Biochemist: How does a nanobody grip a helical surface where greasy side chains lie among charged ones? The target is an actinomycete tetracycline repressor-like C-terminal domain protein.

Target: MPRTAQQATTAEPTTAGPADLATQANALFAQAIAGPREQLGERLFRMSLTAWENPALRPQLLQKISSATTGEEGAAQLRDHFTALFVDRVGEVVPAPRLRLNAVVAQIVGLIMLRYVMRMEPIASVSVDELVDTFAPTVQRHLDAAQDLSGPDPTPSTPQIPGD

Starting nanobody: EVQLQASGGGLVQAGGSLRLSCAASRSTIGGFRNGWYRQAPGKQRELVASIYFDDFTYYPDSVKGRFAISRDNAENTVYLQMNSLKPEDTAVYYCNTLDFLFDSFWGQGTQVTVSS

A model of the two together, with the target as the first chain:
């Protein structure tokens, strides 16, 4: 049995509960997938950075990254999340080969690791706008190549063992 | 802490129908994605239906056209309508909620047995 969600941490003074944070995150994702395909890469990067710049979310997101490096269950949970967001759901609005969608995930994850985990300069300190300007064109190129005649190829999430 | 309760399994003859329910103990059914998975003995668990927060649904080819997922946010419940059941659909069925913050919650399984 997977671990239950522990949105409450030791420093939770707010009226914003897990449902409120999830609603905000869903709204950001909805905004990212709405609108012209020509700026989808920019919106996906901005959505990701908005979530990671949020001090109420960042500690929980860091915990999930840490769990992914320490065991197969954590790795599978993170894989299932990125697959659901950027492969399955984005793949329905942009018909792209899965490897191209994986390339988008690789860029986002790489940025996250350099900025928030390793704190590598200058990535760790430059503005979000500058990061988006720098990285979005490469992501958009992968998405634009996916606008050929190929349709999306949906992939079911890989099953995990039931939590004990 | 979110608890998911799956129910509605049972024994049914091939060609029959069943409706599974997955009730959440708290208002979390409106997370990023709700899903139904199944696992037959000796096989890997596989996804059979998903519904996203914006009502987009997905089904693999093996069940497309026979299974329908739906959600009632007021009741915190996700449903799986299974029609035209085949012996190959025999499995333990699990429900799952995935939120945008990478938290994954699983329900207890419910057995579905389809006799030929």
């Amino acid at each position: 049995m997977p671990r239950t969600a522990q949105q409450a941490t030791t420093a939770e003074p707010t009226t914003a509960g897990p449902a409120d944070l999830a609603t905000q995150a869903n709204a950001l994702f909805a905004q990212a997938i709405a609108g012209p395909r020509e700026q989808l890469g920019e919106r996906l990067f901005r959505m990701s950075l908005t979530a990671w710049e949020n001090p109420a979310l960042r500690p929980q997101l860091l915990q999930k990254i840490s769990s992914a490096t320490t065991g197969e269950e954590g790795a599978a949970q993170l894989r299932d999340h990125f697959t659901a967001l950027f492969v399955d759901r984005v793949g329905e609005v942009v018909p792209a080969p899965r490897l191209r969608l994986n390339a988008v995930v690789a860029q986002i994850v790489g940025l996250i690791m350099l900025r928030y985990v390793m704190r590598m300069e200058p990535i760790a300190s430059v503005s979000v706008d500058e990061l988006v300007d720098t990285f979005a064109p490469t992501v958009q190129r992968h998405l634009d190549a996916a606008q050929d005649l190929s349709g999306p190829d949906p992939t079911p999430s890989t099953p995990q063992i039931p939590g004990d | 802490e979110v608890q998911l309760q799956a129910s509605g399994g049972g024994l049914v003859q091939a060609g029959g129908s069943l409706r599974l329910s997955c009730a959440a103990s708290r208002s979390t059914i409106g997370g990023f994605r709700n899903g139904w998975y199944r696992q037959a003995p000796g096989k890997q668990r596989e996804l059979v239906a998903s519904i996203y927060f914006d009502d987009f649904t997905y089904y693999p080819d093996s069940v497309k056209g026979r299974f329908a997922i739906s959600r009632d946010n007021a009741e915190n419940t996700v449903y799986l309508q299974m029609n035209s059941l085949k012996p190959e659909d025999t499995a333990v069925y699990y429900c799952n909620t995935l939120d945008f913050l990478f938290d994954s919650f699983w329900g207890q399984g419910t057995q579905v047995t389809v006799s030929s």

Structural biologist: It has to cover the hydrophobic patches without stranding the charges. Computation, rather than measurement, supplies every structure and binding effect here. Numbering is sequential along each chain, not an antibody scheme. Substitutions are always in the binder, and each step is compared with the parent sequence, the best design so far.

Biochemist: Take L101D/F102G in CDR3. L101 grazes target L57, Q60 and K64; F102 packs against target L61, K64, L78 and H81. Should we expect to keep, gain or lose binding?

Structural biologist: A large loss is predicted, with no reliable pose. Removing a ring and adding a charge beside a greasy patch could each contribute.

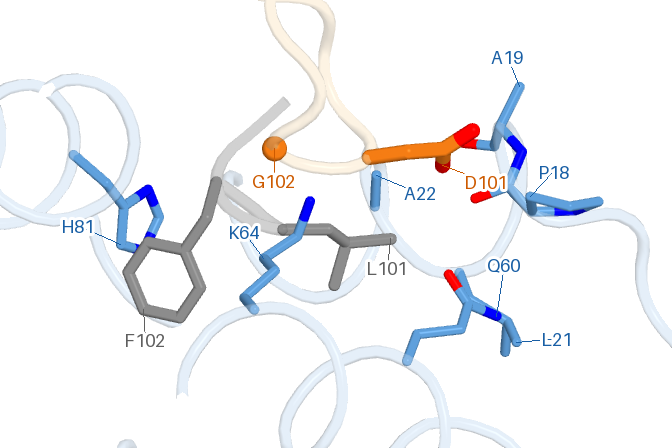
L101D/F102G near target Q60, K64 and H81, with old side chains gray, new ones orange and target residues blue. Each close-up shows one of several predicted models, with close polar atoms joined by dashes; only those that persist from model to model count as bonds in the text.

Biochemist: In CDR2, Y52 rests on target R89, and F53 on target N26, F29 and A30. Would Y52M/F53Y bind any differently?

Structural biologist: Yes, far more weakly in the prediction. No dependable pose emerges, and the lost ring at 52 cannot be separated from the added hydroxyl at 53.

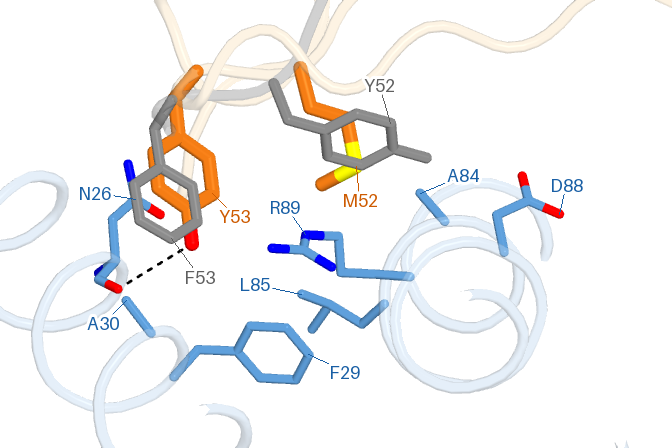
Y52M/F53Y near target N26, F29, A30 and R89.

Biochemist: Y58, also in CDR2, just brushes target P156. Does Y58K compromise recognition?

Structural biologist: No, predicted recognition improves. The pose shifts, K58 forms a salt bridge with target D88, and binder Y52 hydrogen-bonds to the same aspartate. A nearly idle ring becomes a complementary charge, which probably explains the gain. Y58K joins the parent sequence.

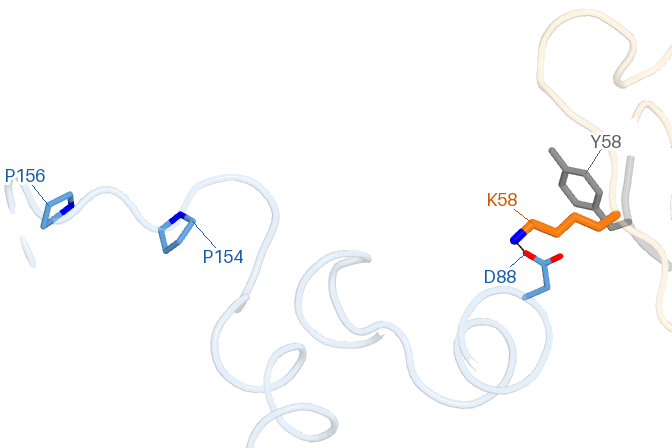
Y58K with target D88, P154 and P156.

Biochemist: I can only afford variants that improve binding. Does Y52S qualify? Besides bonding to D88, Y52 now packs on target A84 and R89.

Structural biologist: It doesn't; computed binding falls sharply. Serine hardly reaches R89 and loses the other contacts, so a hydroxyl on a short side chain seems no replacement for the ring.

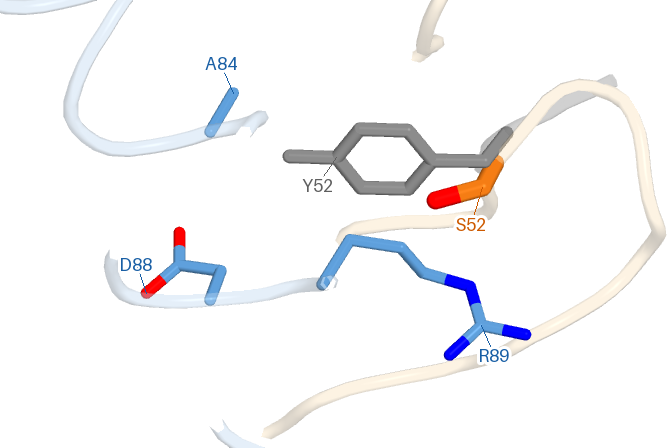
Y52S with target A84, D88 and R89.

Biochemist: D54 in CDR2 makes a salt bridge with target R89. Is D54N likely to keep, gain or lose binding?

Structural biologist: To lose a great deal, with no trustworthy pose predicted. Asparagine is about the same size but neutral, which points to the charge.

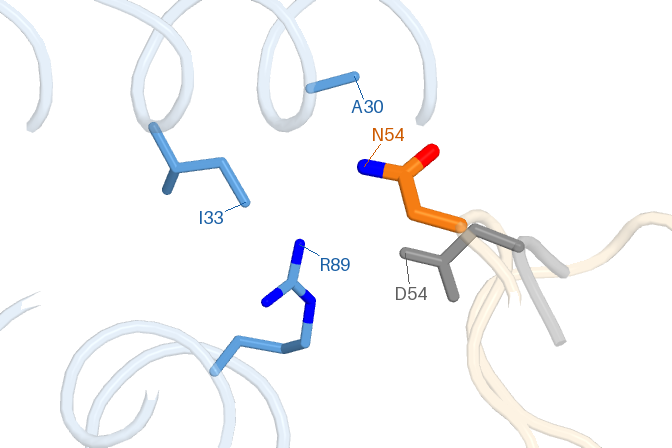
D54N with target A30, I33 and R89.

Biochemist: Would Y52K/L101V change binding? Y52 contacts target A84, D88 and R89, while L101 now leans on target L57.

Structural biologist: Yes, modelled binding is much weaker, and the pose is uncertain. Lysine would put a positive charge near R89, and valine may fall short of L57; either could matter.

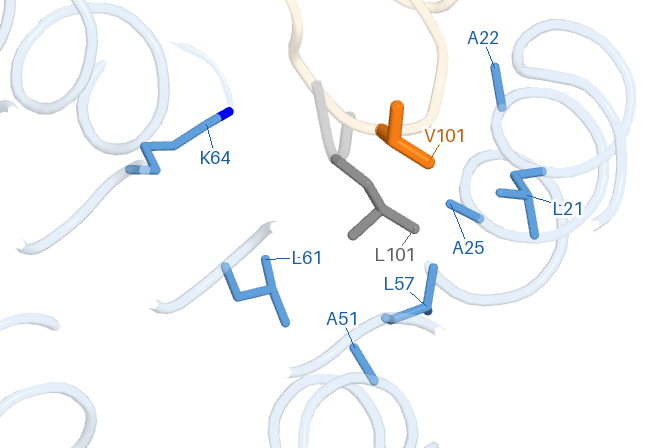
L101V, laid onto the parent's pose, with target L57, L61 and K64.

Biochemist: Does Y52E/F102W compromise recognition? Y52 has those same partners, and in this parent F102 only skims target K64 and H81.

Structural biologist: Yes, severely, according to the prediction. In a shifted pose, W102 packs on target L61, K64, L78, H81 and F82 and hydrogen-bonds to H81. But E52 scarcely meets R89, and binder K58 and L101 lose their hold on D88 and L57. Tryptophan's extra contacts do not rescue the pair, though its own effect is unknown.

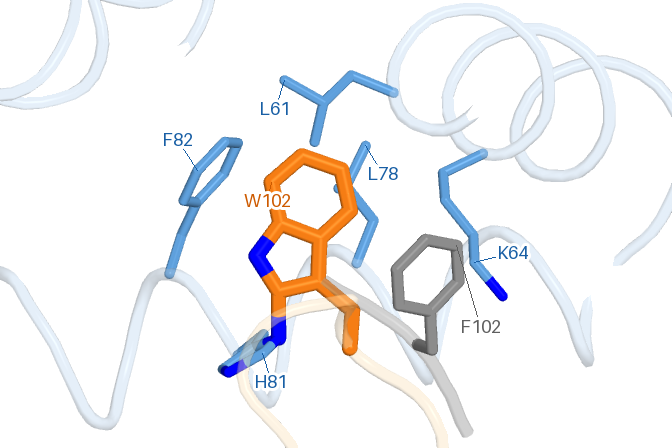
F102W with target L61, K64, L78, H81 and F82, the old binder laid onto the new pose.

Biochemist: Does Y52E/F56I earn a place in my budget? Y52 sits against target A84, D88 and R89, and F56 lies on target R89 and E92.

Structural biologist: No, expected binding drops steeply and no convincing pose remains. Both rings leave R89 together, and aromatic faces generally suit arginine's flat guanidinium group.

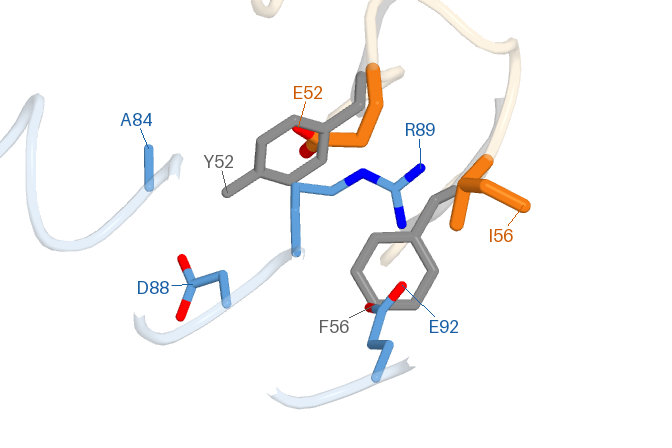
Y52E/F56I with target A84, D88, R89 and E92.

Biochemist: Y52V/F56I replaces those same two rings on R89. Is binding kept, gained or lost?

Structural biologist: Predicted to be lost, by a wide margin, again without a settled pose. Both replacements are hydrophobic, so greasiness alone apparently cannot serve this pair of positions.

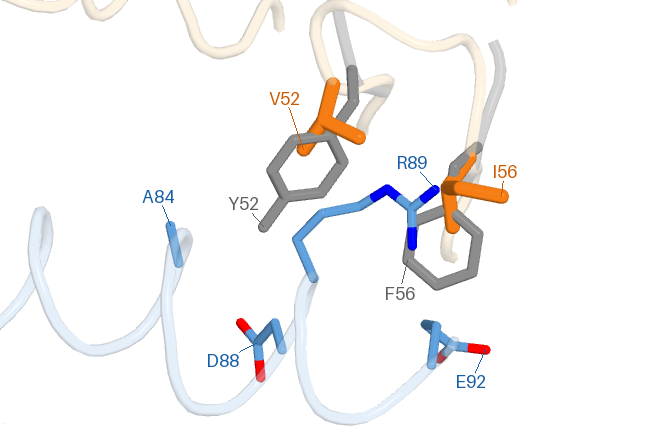
Y52V/F56I with target A84, D88, R89 and E92.

Biochemist: Would Y52G/L98I bind differently from the parent sequence? Y52 still covers target A84 and R89, and L98 in CDR3 packs against target H81.

Structural biologist: Yes, far more weakly in the model, which cannot place the binder with confidence. Given the serine result, stripping away side chain 52 could suffice, leaving isoleucine's effect unresolved.

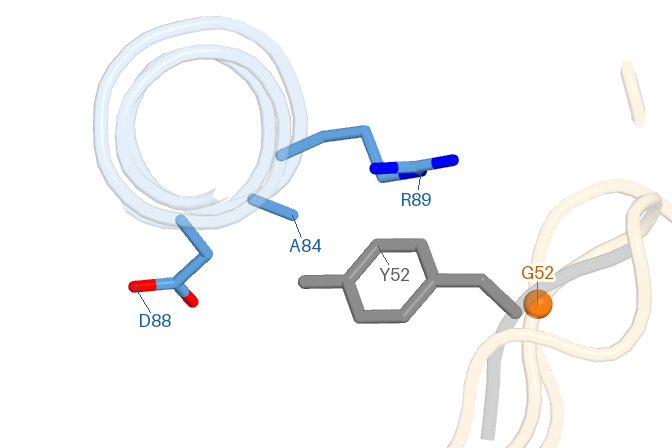
Y52G with target A84, D88 and R89.

Biochemist: Does D54L, at the salt bridge to target R89, compromise recognition?

Structural biologist: Yes, predicted recognition suffers greatly, and no pose is credible. Leucine, like asparagine, offers the arginine no countercharge.

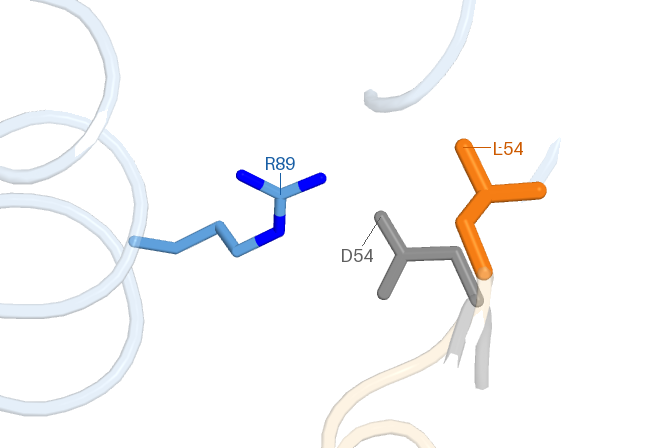
D54L with target R89.

Biochemist: Does T28V/D54E qualify as an improvement? T28 in CDR1 has no steady target contact, and D54 pairs with target R89.

Structural biologist: It doesn't; computed binding goes down, though less than with the neutral replacements at 54. V28 makes no steady contact either, and E54 keeps the bridge. Binder K58 gains a bridge to target E92, while Y52 loses its bond to D88. Glutamate's extra length may disturb the loop, but the valine could also contribute.

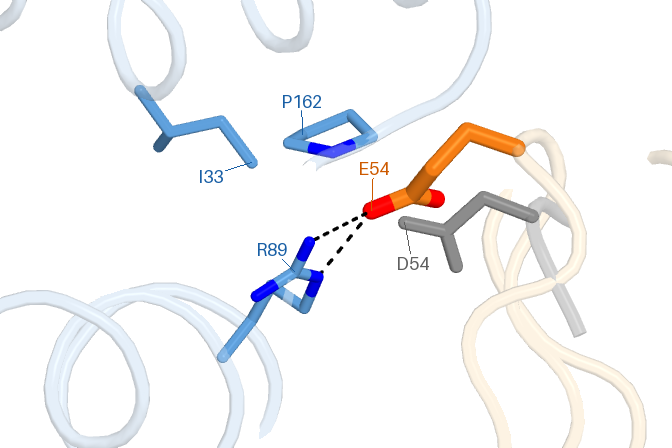
D54E with target I33, R89 and P162.

Biochemist: F32 in CDR1 packs on target F29, A84, L85 and R89, and F100 in CDR3 on target A25, M47 and L85. Should F32L/F100Y keep, gain or lose binding?

Structural biologist: A large gain is predicted. The pose shifts: L32 meets target F29, H81 and L85, while Y100 lies on target A22, A25, N26 and F29 and hydrogen-bonds to N26. Binder F53 adds target I33 and L85, and S27 reaches target A19, although Y52's hydrogen bond and K58's bridge to D88 disappear. The smaller leucine may let the loops settle while tyrosine finds a polar partner. Neither can be credited alone, and both enter the parent sequence.

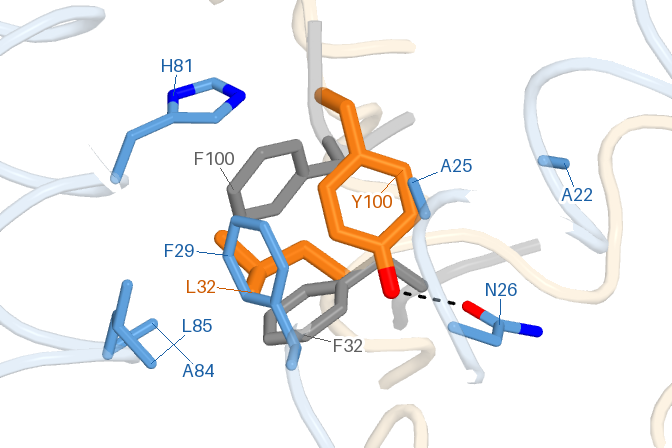
F32L/F100Y with target A22, A25, N26, F29, H81 and L85.

Biochemist: Would Y52F/D103N make a difference? Y52 now packs on target A84 and R89. D103 in CDR3 bridges to target K64 and has a backbone hydrogen bond with target H81.

Structural biologist: Yes, modelled binding is stronger, and both substitutions carry forward. F52 packs on A84, D88 and R89, and N103 hydrogen-bonds to K64 while keeping the H81 bond. Binder K58 regains its D88 bridge, and L98 and S104 reach target D80 and Q77, though the S27–A19 and F53–N26 contacts go. Position 52 seems to need the ring rather than the hydroxyl, but which substitution drives the gain is unclear.

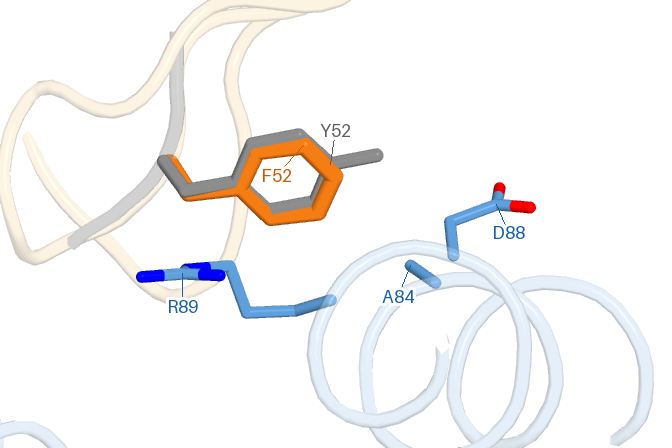
Y52F with target A84, D88 and R89.

Biochemist: Does F56R/S104T compromise recognition? F56 rests on target R89 and E92, and S104 on target Q77.

Structural biologist: Yes, the predicted loss is large. T104 still touches Q77, but R56 packs against R89, bringing like charges together. Binder L32, F52 and F53 lose contact with target H81, D88 and I33, respectively. Repulsion and the missing ring are plausible causes, though threonine's share is unknown.

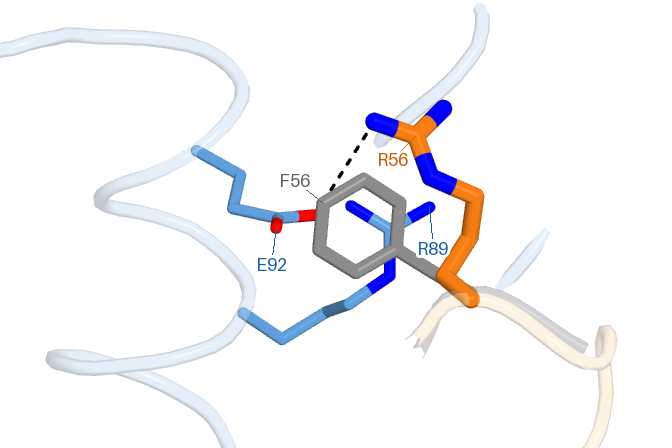
F56R with target R89 and E92.

Biochemist: Which design is best overall?

Structural biologist: The one carrying F32L/Y52F/Y58K/F100Y/D103N. It has a confidently modelled interface and is predicted to bind far better than the start.

Final nanobody: EVQLQASGGGLVQAGGSLRLSCAASRSTIGGLRNGWYRQAPGKQRELVASIFFDDFTKYPDSVKGRFAISRDNAENTVYLQMNSLKPEDTAVYYCNTLDYLFNSFWGQGTQVTVSS

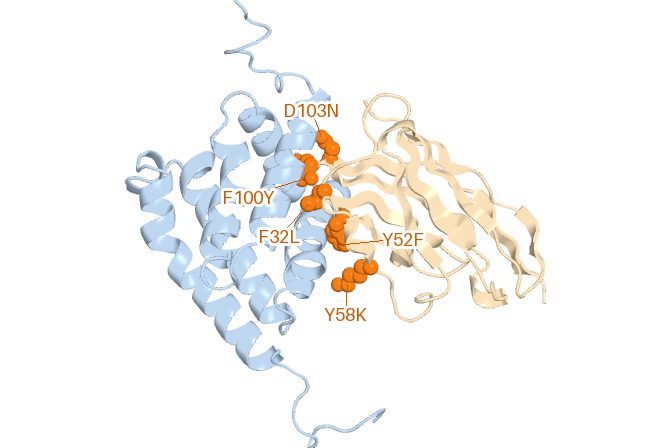
The final complex, with the target pale blue, the binder pale orange and the side chains that differ from the start as orange spheres.

Biochemist: So what does this target want from a binder?

Structural biologist: Around target R89, the predictions favor aromatic rings at binder 52 and 56 and aspartate at 54, with lysine at 58 pairing with target D88 and E92. They favor hydrophobic cover for target F29 and L85 from binder L32 and F53, with Y100 adding a hydrogen bond to target N26. In the rest of CDR3, L98 packs on target H81, L101 on target L57, and F102 on target L61, L78 and F82, while a neutral amide at 103 suffices for target K64.

They argue against non-aromatic residues at 52, neutralizing 54, or placing a positive charge against R89. Replacing the ring at 56 or 102 also fares poorly, though only in paired substitutions, so that advice is less certain.